# Antibody mutations against a Schlafen AlbA-2 domain-containing protein

The target is a Schlafen AlbA-2 domain-containing protein from Candidatus Desantisbacteria.

Target sequence: MFLLANQEDLEKLLTELKVLSKETEWVEFKVDHYDPQEIGEYISALSNSACLHHKEKGYLVFGIEDKTHNVMGTHIKPKQKKVRGEELEHWLARQLNPRIDFVIHEFPYSGQKKRQSISKTKGLMIAIIRN

Starting antibody Fv, numbered sequentially along each chain: VH: EVQLLQSGAELVRPGALVKLSCKASGFTISDYSIHWVKQRPEQGLEWFGWINGKYGNPIYDPKFQGKASITADTSSNTAYLQLSSLTSEDTAVYYCAGIHPSFSGMQYWGQGTSVTVSS VL: DVLMTQTPLSLPVSLGDQASISCRSSQSLVNLIGKNPLEWYLQKPGQSPKLLIYKGSNRFSGVPDRFSGSGSGTDFTLKISRVEAEDLGVYYCFQNFKTPYTFGGGTKLEIK

A model of the two together, with the target as the first chain:
């Protein structure tokens, strides 16, 4: 059950994902480049990878730099984005065959503040994909 | 009409600091990524950083860390490049280029700003 | 860092010839979904660069169909089926897969 995640749960989840090995095949980090068709392809690929590694879930995260896992933020507004008049999440669900259960969250993340160093709050997107 | 208009040529001395501007019109920089590309005289193109126009956090090529400071000001719809501790190796044309996150490729380019560092 | 190596450095042609430019990356550019984040740019004398090809083979809007990109993994090619005077300039490949993003060294297309 992942439909009721709040901001604190999502921030904890992201922290856990960021410490995984960079070769973790059921987690994909991207900064800000997105294309609705490719998001669907990533969801499908991550669903398959999670299944192959016996994981209940795959994760696609936007706003994270893949090499360093630094939080950069993303422009994507998944609940507002439309593809030919259709909401992005609904469009994605319709395009995936066979059907793949997923939920998309948009949430702010400020990270852990350091002394005299202030990290600006950044918008992130995470797709949680159930295999 | 979409365009990126860069500030005029700069003639500066070694050790100086210069701040170059890249003003967007026809689009809002907070919706775009702004990339910076260097080209020394008679040389190729060298990417060295970009900034998310919304959040203002840049990513740099490590070779330019400390040399370049990339910022964005959404209220003036302008991205900036500051170059510090200038040397003759910084003599170049500096381009800004814009990418909408939903697209691939630097589709909008400024006209370039020539920076000449002379002793 | 991903090194991008272009050949040849200079490509003299007669108008109407076919031209072929090679770009090789030091590591595979294939991403998780099987795509190649590789672009081709043309810089004409005195001008800013302009985008020709993205994702290895897709022509940008307004680019004539005599330009074609191909390749995958580490080896990529830009072909011009019939060179016109407007095609002269320096061609660059560019990878936007791994930071720092990197250009190839350039290939100058010039008249024989």
């Amino acid at each position: 059950m992942f439909l009721l995640a709040n901001q604190e749960d999502l921030e904890k989840l992201l922290t856990e994902l960021k410490v995984l090995s960079k070769e973790t095949e059921w987690v994909e980090f991207k900064v800000d480049h997105y294309d609705p068709q490719e998001i669907g392809e990533y969801i499908s690929a991550l669903s398959n990878s999670a299944c192959l590694h016996h994981k209940e879930k795959g994760y696609l995260v936007f706003g994270i730099e893949d090499k360093t896992h630094n939080v950069m933020g993303t422009h994507i507004k998944p609940k507002q984005k439309k593809v030919r008049g259709e909401e992005l999440e609904h469009w994605l669900a319709r395009q995936l065959n066979p059907r793949i259960d997923f939920v998309i969250h948009e949430f702010p993340y400020s990270g852990q503040k350091k002394r005299q160093s202030i990290s600006k709050t950044k918008g992130l997107m995470i797709a949680i994909i159930r295999n | 009409e979409v365009q990126l208009l860069q500030s005029g040529a700069e003639l500066v001395r070694p050790g100086a600091l210069v701040k170059l501007s890249c003003k967007a019109s026809g689009f809002t920089i907070s919706d775009y990524s702004i990339h910076w590309v260097k080209q020394r005289p008679e040389q190729g193109l060298e990417w060295f950083g970009w900034i998310n126009g919304k959040y203002g956090n840049p990513i740099y090529d490590p070779k330019f860390q400390g040399k370049a400071s990339i910022t964005a000001d959404t209220s003036s719809n302008t991205a900036y490049l500051q170059l510090s501790s200038l040397t003759s190796e910084d003599t170049a044309v500096y381009y800004c280029a814009g990418i909408h996150p939903s697209f691939s490729g630097m589709q909008y380019w400024g006209q370039g700003t020539s920076v000449t560092v002379s002793s | 860092d991903v090194l991008m190596t272009q050949t040849p450095l200079s490509l003299p042609v007669s108008l109407g010839d076919q031209a072929s430019i090679s770009c090789r990356s030091s590591q595979s550019l294939v991403n998780l979904i099987g795509k190649n984040p590789l672009e081709w740019y043309l810089q004409k004398p005195g001008q800013s660069p302009k985008l020709l090809i993205y994702k290895g083979s897709n022509r940008f809007s307004g680019v004539p169909d005599r330009f074609s990109g191909s390749g995958s993994g580490t080896d990529f090619t830009l072909k011009i089926s019939r060179v016109e005077a407007e095609d002269l300039g320096v061609y660059y490949c560019f990878q936007n897969f791994k930071t720092p993003y990197t250009f190839g060294g350039g290939t100058k297309l010039e008249i024989k």

Structures and binding changes alike come from a computational model, not from measurement.

## Heavy-chain Y55L

What does leucine do in place of this CDR-H2 tyrosine? The modelled interaction gets weaker, so the starting design remains the incumbent. Tyr55 lies against target Gly73, Thr74 and Lys122 and hydrogen-bonds to the backbone of Thr74 and Gly123. Leucine reaches only Gly73, probably because it lacks both the broad ring and the hydroxyl.

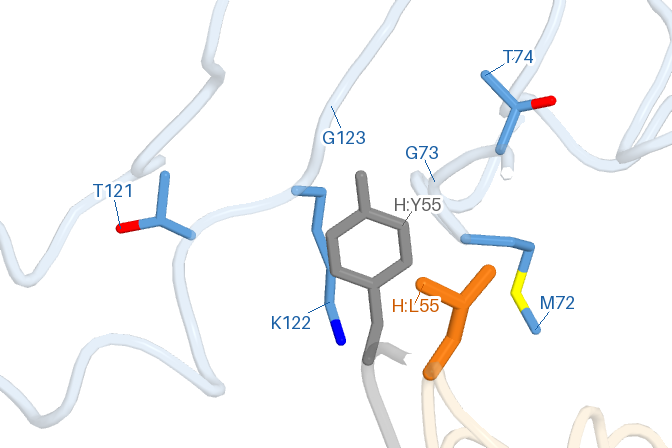
Heavy-chain Y55L, with the old side chain gray, the new one orange, and target residues, including Gly73, Thr74, Lys122 and Gly123, blue. These views use one predicted model apiece and draw its polar contacts as dashes; the description keeps to bonds found in a majority of the models.

## Heavy-chain S104P and light-chain L32R

How does proline in CDR-H3 fare alongside arginine in CDR-L1? Predicted affinity increases, and this variant becomes the incumbent. Arg32 keeps leucine's packing against target Glu28, Tyr42, Ala45 and Leu46, while adding a salt bridge to Glu28 and hydrogen bonds to the backbone of Glu25 and Val27. Its long stem and charged tip seem suited to this partly hydrophobic, partly acidic site. Ser104 only grazed target His33 and Pro104 makes no lasting contact, so arginine is the likelier cause, though neither mutation is tested alone.

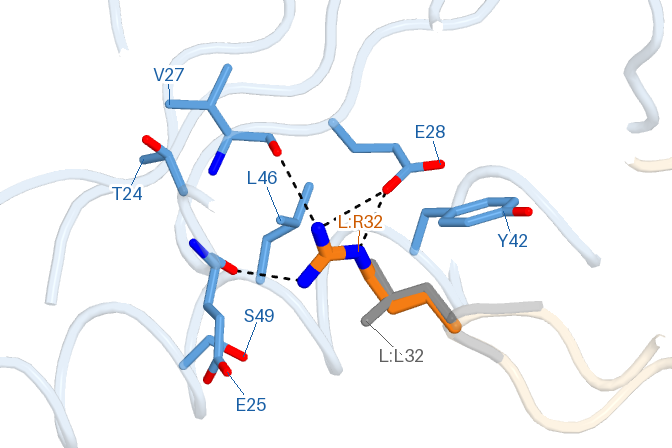
Light-chain L32R among target Glu25, Val27, Glu28, Tyr42 and Leu46.

## Heavy-chain S30I

Does isoleucine at this CDR-H1 position alter anything? Predicted affinity holds about level, and the incumbent stays. Both serine and isoleucine hydrogen-bond to target His75 through their backbone, which may be why the side chain matters little.

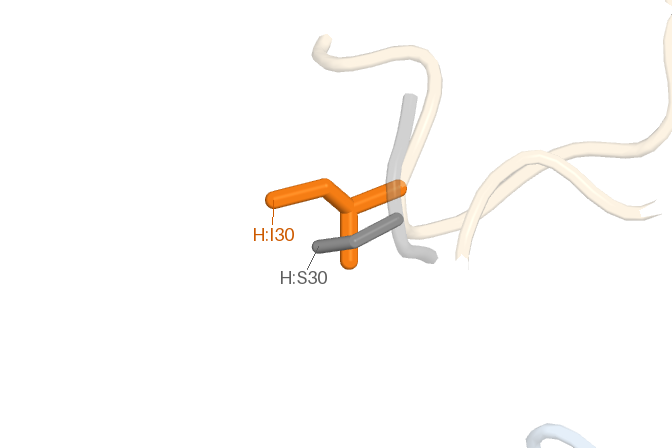
Heavy-chain S30I, with no target residue near enough to be drawn.

## Heavy-chain P101A and light-chain T99S

What follows from smaller residues in CDR-H3 and CDR-L3? The modelled interaction is essentially unchanged, and neither mutation is kept. Ala101 gives up proline's packing on target Asp32 but retains the backbone hydrogen bond with Tyr34 and adds another to His33. Ser99 loses threonine's hydrogen bond to target Glu65. New bonds from heavy-chain Asn57 and Phe103 may help offset these losses.

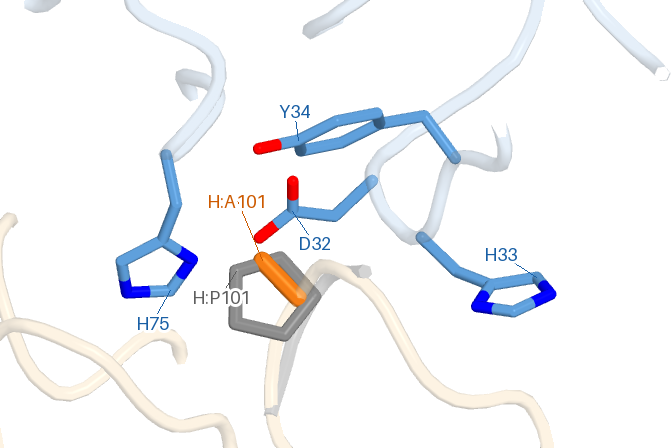
Heavy-chain P101A beside target Asp32, His33, Tyr34 and His75.

## Heavy-chain W50Y and light-chain N31D

What about tyrosine in CDR-H2 with aspartate in CDR-L1? Predicted affinity hardly moves, leaving the incumbent in place. Tyr50 only brushes target Val31, where the larger tryptophan packed, and Asp31 loses asparagine's hydrogen bond to target Tyr42. Those contacts may be minor, or a new bond from heavy-chain Asn57 to the target's Val71 backbone may compensate.

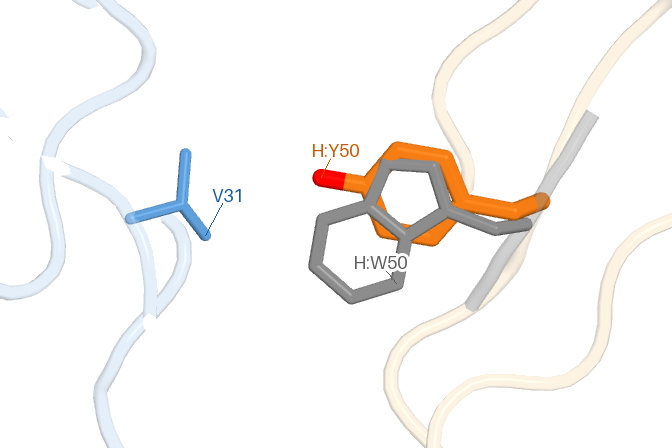
Heavy-chain W50Y next to target Val31.

## Heavy-chain S33A and light-chain T99I

What happens when these CDR-H1 and CDR-L3 residues lose their hydroxyls? The modelled interaction weakens, and both mutations are dropped. Ala33 loses serine's faint contact with target His75. Ile99 keeps the backbone bond to target Lys67 but cannot hydrogen-bond to Glu65. Ser99 also lost that bond without an overall penalty, so these contacts do not fully explain the result.

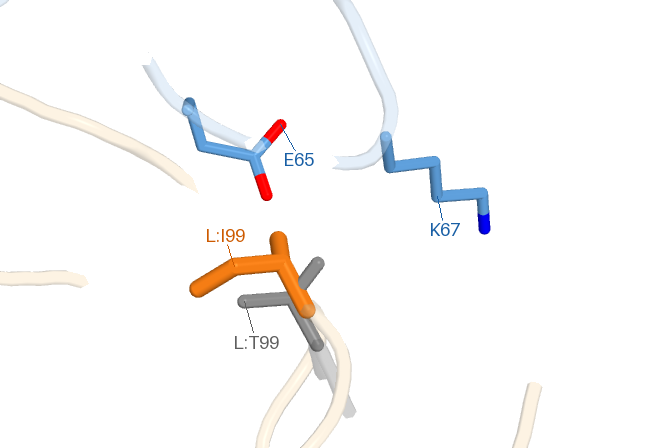
Light-chain T99I near target Glu65 and Lys67.

## Heavy-chain P101A and light-chain N31D

How do these mutations behave as a pair? Predicted affinity stays about the same, as does the incumbent. Ala101 packs on target Asp32 and His75, and its backbone pairs with His33 instead of Tyr34. Asp31 again loses the bond to target Tyr42, and light-chain Lys55 loses its salt bridge to target Asp35. These contacts appear to allow some leeway.

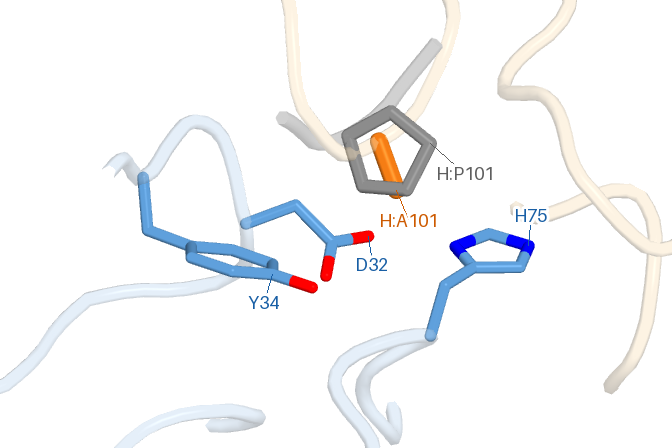
Heavy-chain P101A with target Asp32, Tyr34 and His75.

## Heavy-chain W50Y and light-chain R32Y

What does tyrosine do at both positions? Predicted affinity decreases sharply, and the incumbent stands. No reliable complex emerges, so the new contacts are unknown. Since W50Y was tolerated in another pairing, suspicion falls on R32Y: a neutral, rigid ring cannot reproduce arginine's salt bridge to target Glu28.

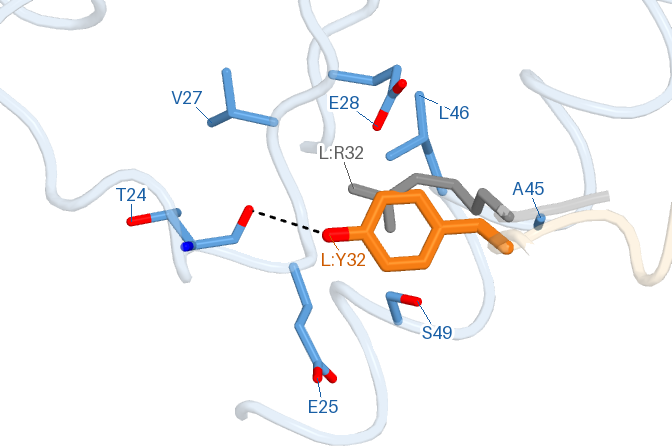
Light-chain R32Y with target Glu25, Val27, Glu28, Ala45 and Leu46.

## Heavy-chain Y55R and light-chain T99A

How does arginine in CDR-H2 combine with alanine in CDR-L3? The modelled interaction gets much weaker, and the variant is discarded. Its placement is too uncertain for contacts to be read. Arg55 removes the ring and could bring positive charge near target Lys122, while Ala99 lacks a hydroxyl for target Glu65. Either may contribute.

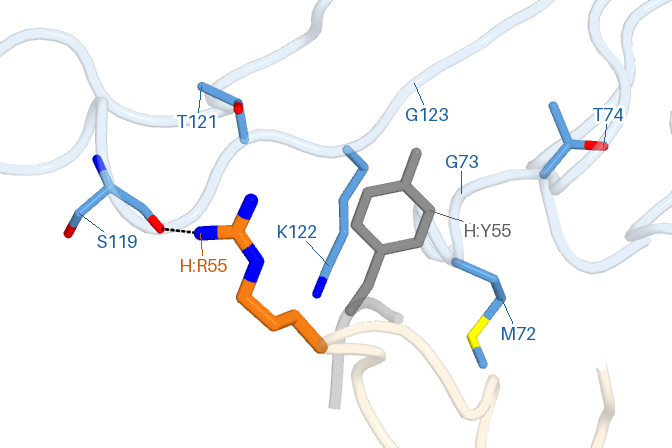
Heavy-chain Y55R with target Gly73, Thr74, Lys122 and Gly123.

## Heavy-chain K54R and light-chain I33F

What comes of larger side chains in CDR-H2 and CDR-L1? There is a large decrease in predicted affinity, so the incumbent remains. Again, no trustworthy binding arrangement is found. Arg54 preserves a positive charge that sat near target Lys77. Phenylalanine may be too bulky where Ile33 fitted against the target helix bearing Glu38, Glu41 and Tyr42, but the two effects cannot be separated.

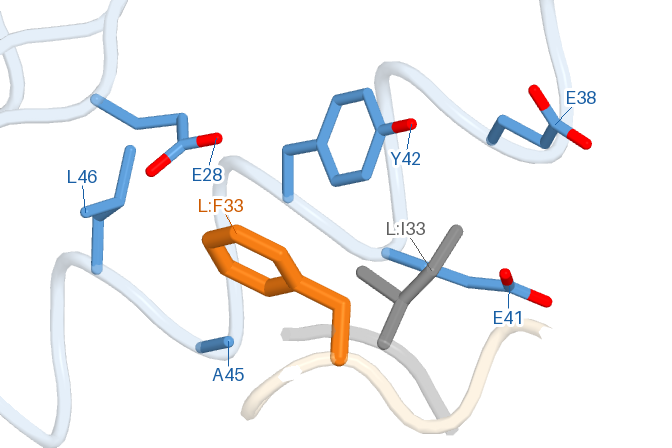
Light-chain I33F with target Glu38, Glu41 and Tyr42.

## Heavy-chain P58G and P101K

What if prolines in CDR-H2 and CDR-H3 are replaced together? The modelled interaction shows no clear change, and the incumbent keeps both prolines. Gly58, like proline, only skims target Met72. Lys101 loses packing on target Asp32 and Tyr34 but still rests on His75 and makes backbone hydrogen bonds with His33 and Tyr34. Added contacts from heavy-chain Trp50, Asn57 and Phe103 may balance the lost packing.

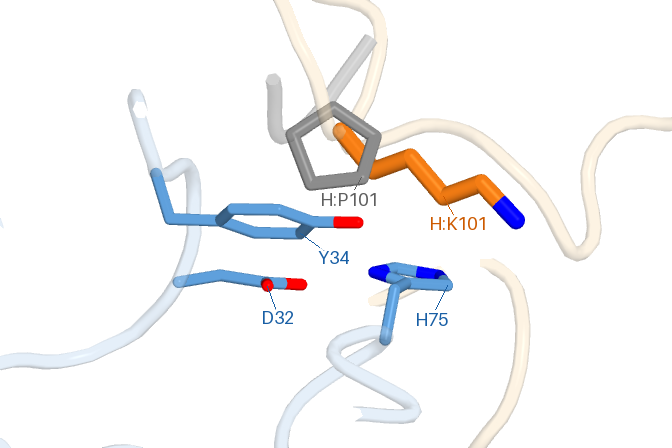
Heavy-chain P101K beside target Asp32, Tyr34 and His75.

## Heavy-chain P101G

How does glycine fare at this position? Predicted affinity decreases, and proline stays. Gly101 makes only glancing contact with target Asp32, His33 and Tyr34, losing the backbone bond and the packing on His75. Alanine and lysine both kept His75 and some backbone pairing, suggesting that a side chain helps seat this loop, while glycine leaves it too flexible.

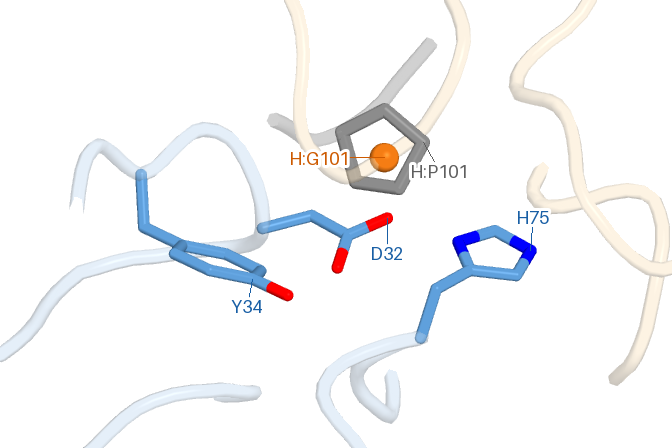
Heavy-chain P101G near target Asp32, Tyr34 and His75.

## Heavy-chain Y32L and Y55K

What is the effect of replacing tyrosines in CDR-H1 and CDR-H2? The modelled interaction is weaker, so neither mutation carries forward. Leu32 preserves the backbone bond to target His75, whereas Lys55 has no sustained contact with the target. New contacts from heavy-chain Asn52 and Ser102 do not make up the difference. Given the Y55L result, losing Tyr55 is the probable cause.

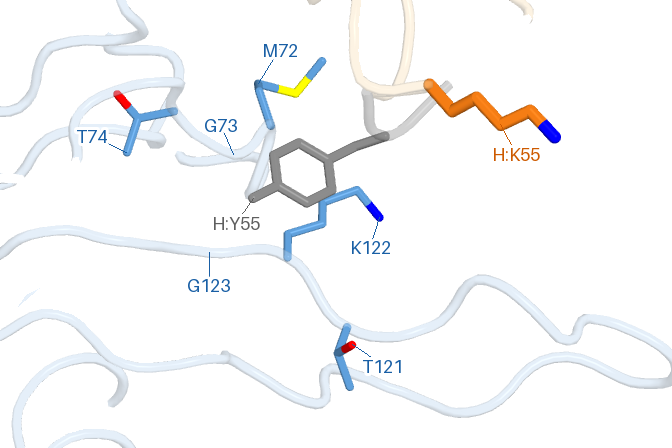
Heavy-chain Y55K with target Gly73, Thr74, Lys122 and Gly123.

## Heavy-chain G53H and P101S

What do histidine in CDR-H2 and serine in CDR-H3 bring? Predicted affinity goes down, and the incumbent is retained. His53, like glycine, scarcely meets target His75. Ser101 keeps the backbone bond with target Tyr34 and the packing on His75, but no longer packs on Asp32 or Tyr34. Lys101 showed similar losses without an overall penalty. Heavy-chain Tyr55 also loses its bond to target Gly123, so His53 may disturb CDR-H2, though this is untested alone.

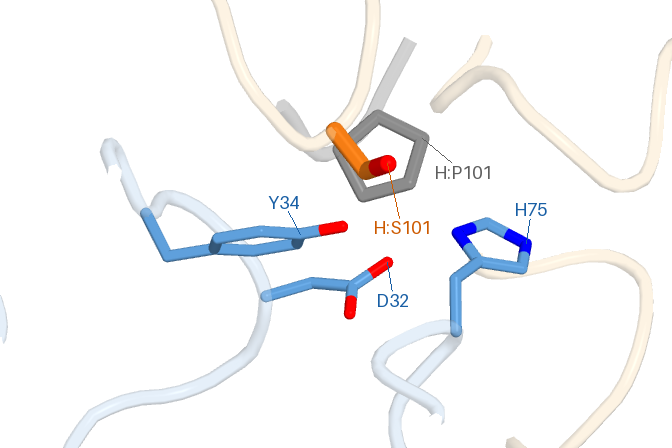
Heavy-chain P101S beside target Asp32, Tyr34 and His75.

## Heavy-chain K54L

What does leucine do in place of this CDR-H2 lysine? The modelled interaction gets stronger, making this variant the incumbent. Lys54 sat close to the similarly charged target Lys77, whereas neutral Leu54 packs against target His75. Relief of repulsion and a hydrophobic contact with the ring plausibly both help.

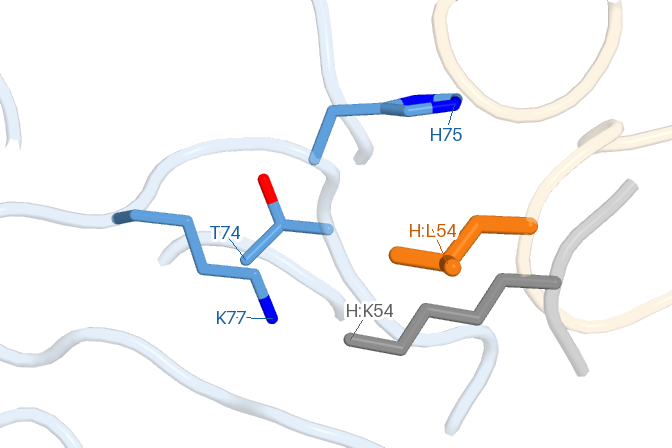
Heavy-chain K54L with target Thr74, His75 and Lys77.

## Heavy-chain N57S and P58A

What results from shrinking these CDR-H2 neighbours? Predicted affinity increases, and both mutations join the incumbent. Ser57 keeps asparagine's packing on target Lys122 and adds packing on Met72 and a hydrogen bond to its backbone. Ala58 only grazes Met72, as proline did, and heavy-chain Tyr32 loses its backbone bond to target His75. The short serine may fit more closely, but removing proline could also let the loop adjust.

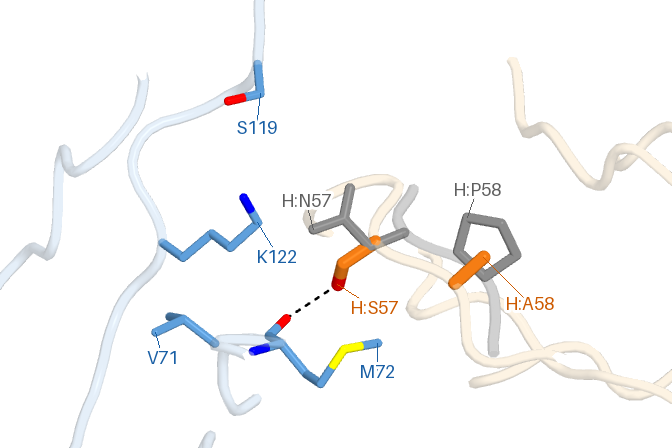
Heavy-chain N57S and P58A with target Val71, Met72 and Lys122.

## The resulting design

The best design carries heavy-chain K54L, N57S, P58A and S104P with light-chain L32R. Its predicted affinity is far higher than the starting antibody's, and its interface is modelled with confidence.

Final sequence: VH: EVQLLQSGAELVRPGALVKLSCKASGFTISDYSIHWVKQRPEQGLEWFGWINGLYGSAIYDPKFQGKASITADTSSNTAYLQLSSLTSEDTAVYYCAGIHPSFPGMQYWGQGTSVTVSS VL: DVLMTQTPLSLPVSLGDQASISCRSSQSLVNRIGKNPLEWYLQKPGQSPKLLIYKGSNRFSGVPDRFSGSGSGTDFTLKISRVEAEDLGVYYCFQNFKTPYTFGGGTKLEIK

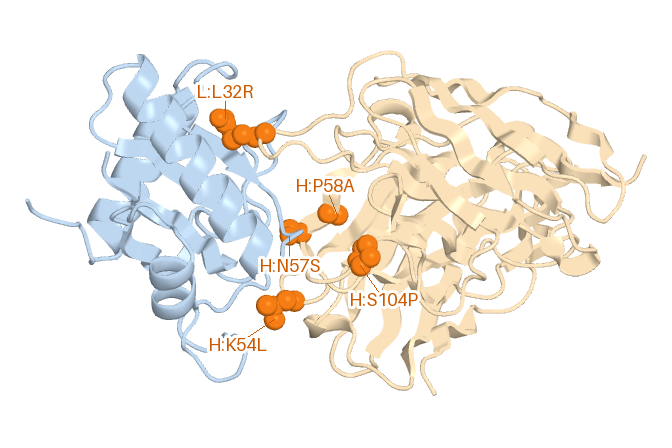
The whole final complex, with the target pale blue, the antibody pale orange and the side chains that differ from the start as orange spheres.

## What this target wants from a binder

On the heavy chain, the predictions favor tyrosine at 55, spanning target Gly73, Thr74 and Lys122 and bonding to nearby backbone. They favor neutral, hydrophobic leucine at 54 against target His75, and small serine at 57 beside target Met72, tested only with Ala58. Position 101 seems to need backbone pairing with target His33 or Tyr34 and a side chain against His75, which proline supplies.

On the light chain, they favor arginine at 32, tested with heavy-chain Pro104, to combine packing with a salt bridge to target Glu28. The modelled interface also retains Ile33 against the target helix, Thr99 at target Glu65, and lysines at 35, 55 and 98 facing acidic target residues, although those lysines are never varied.

The predictions argue against replacing heavy-chain Tyr55, putting glycine at heavy-chain 101, or placing positive charge near target Lys77. Aromatic rings at light-chain 32 and 33 also look risky, though that evidence comes only from paired mutations.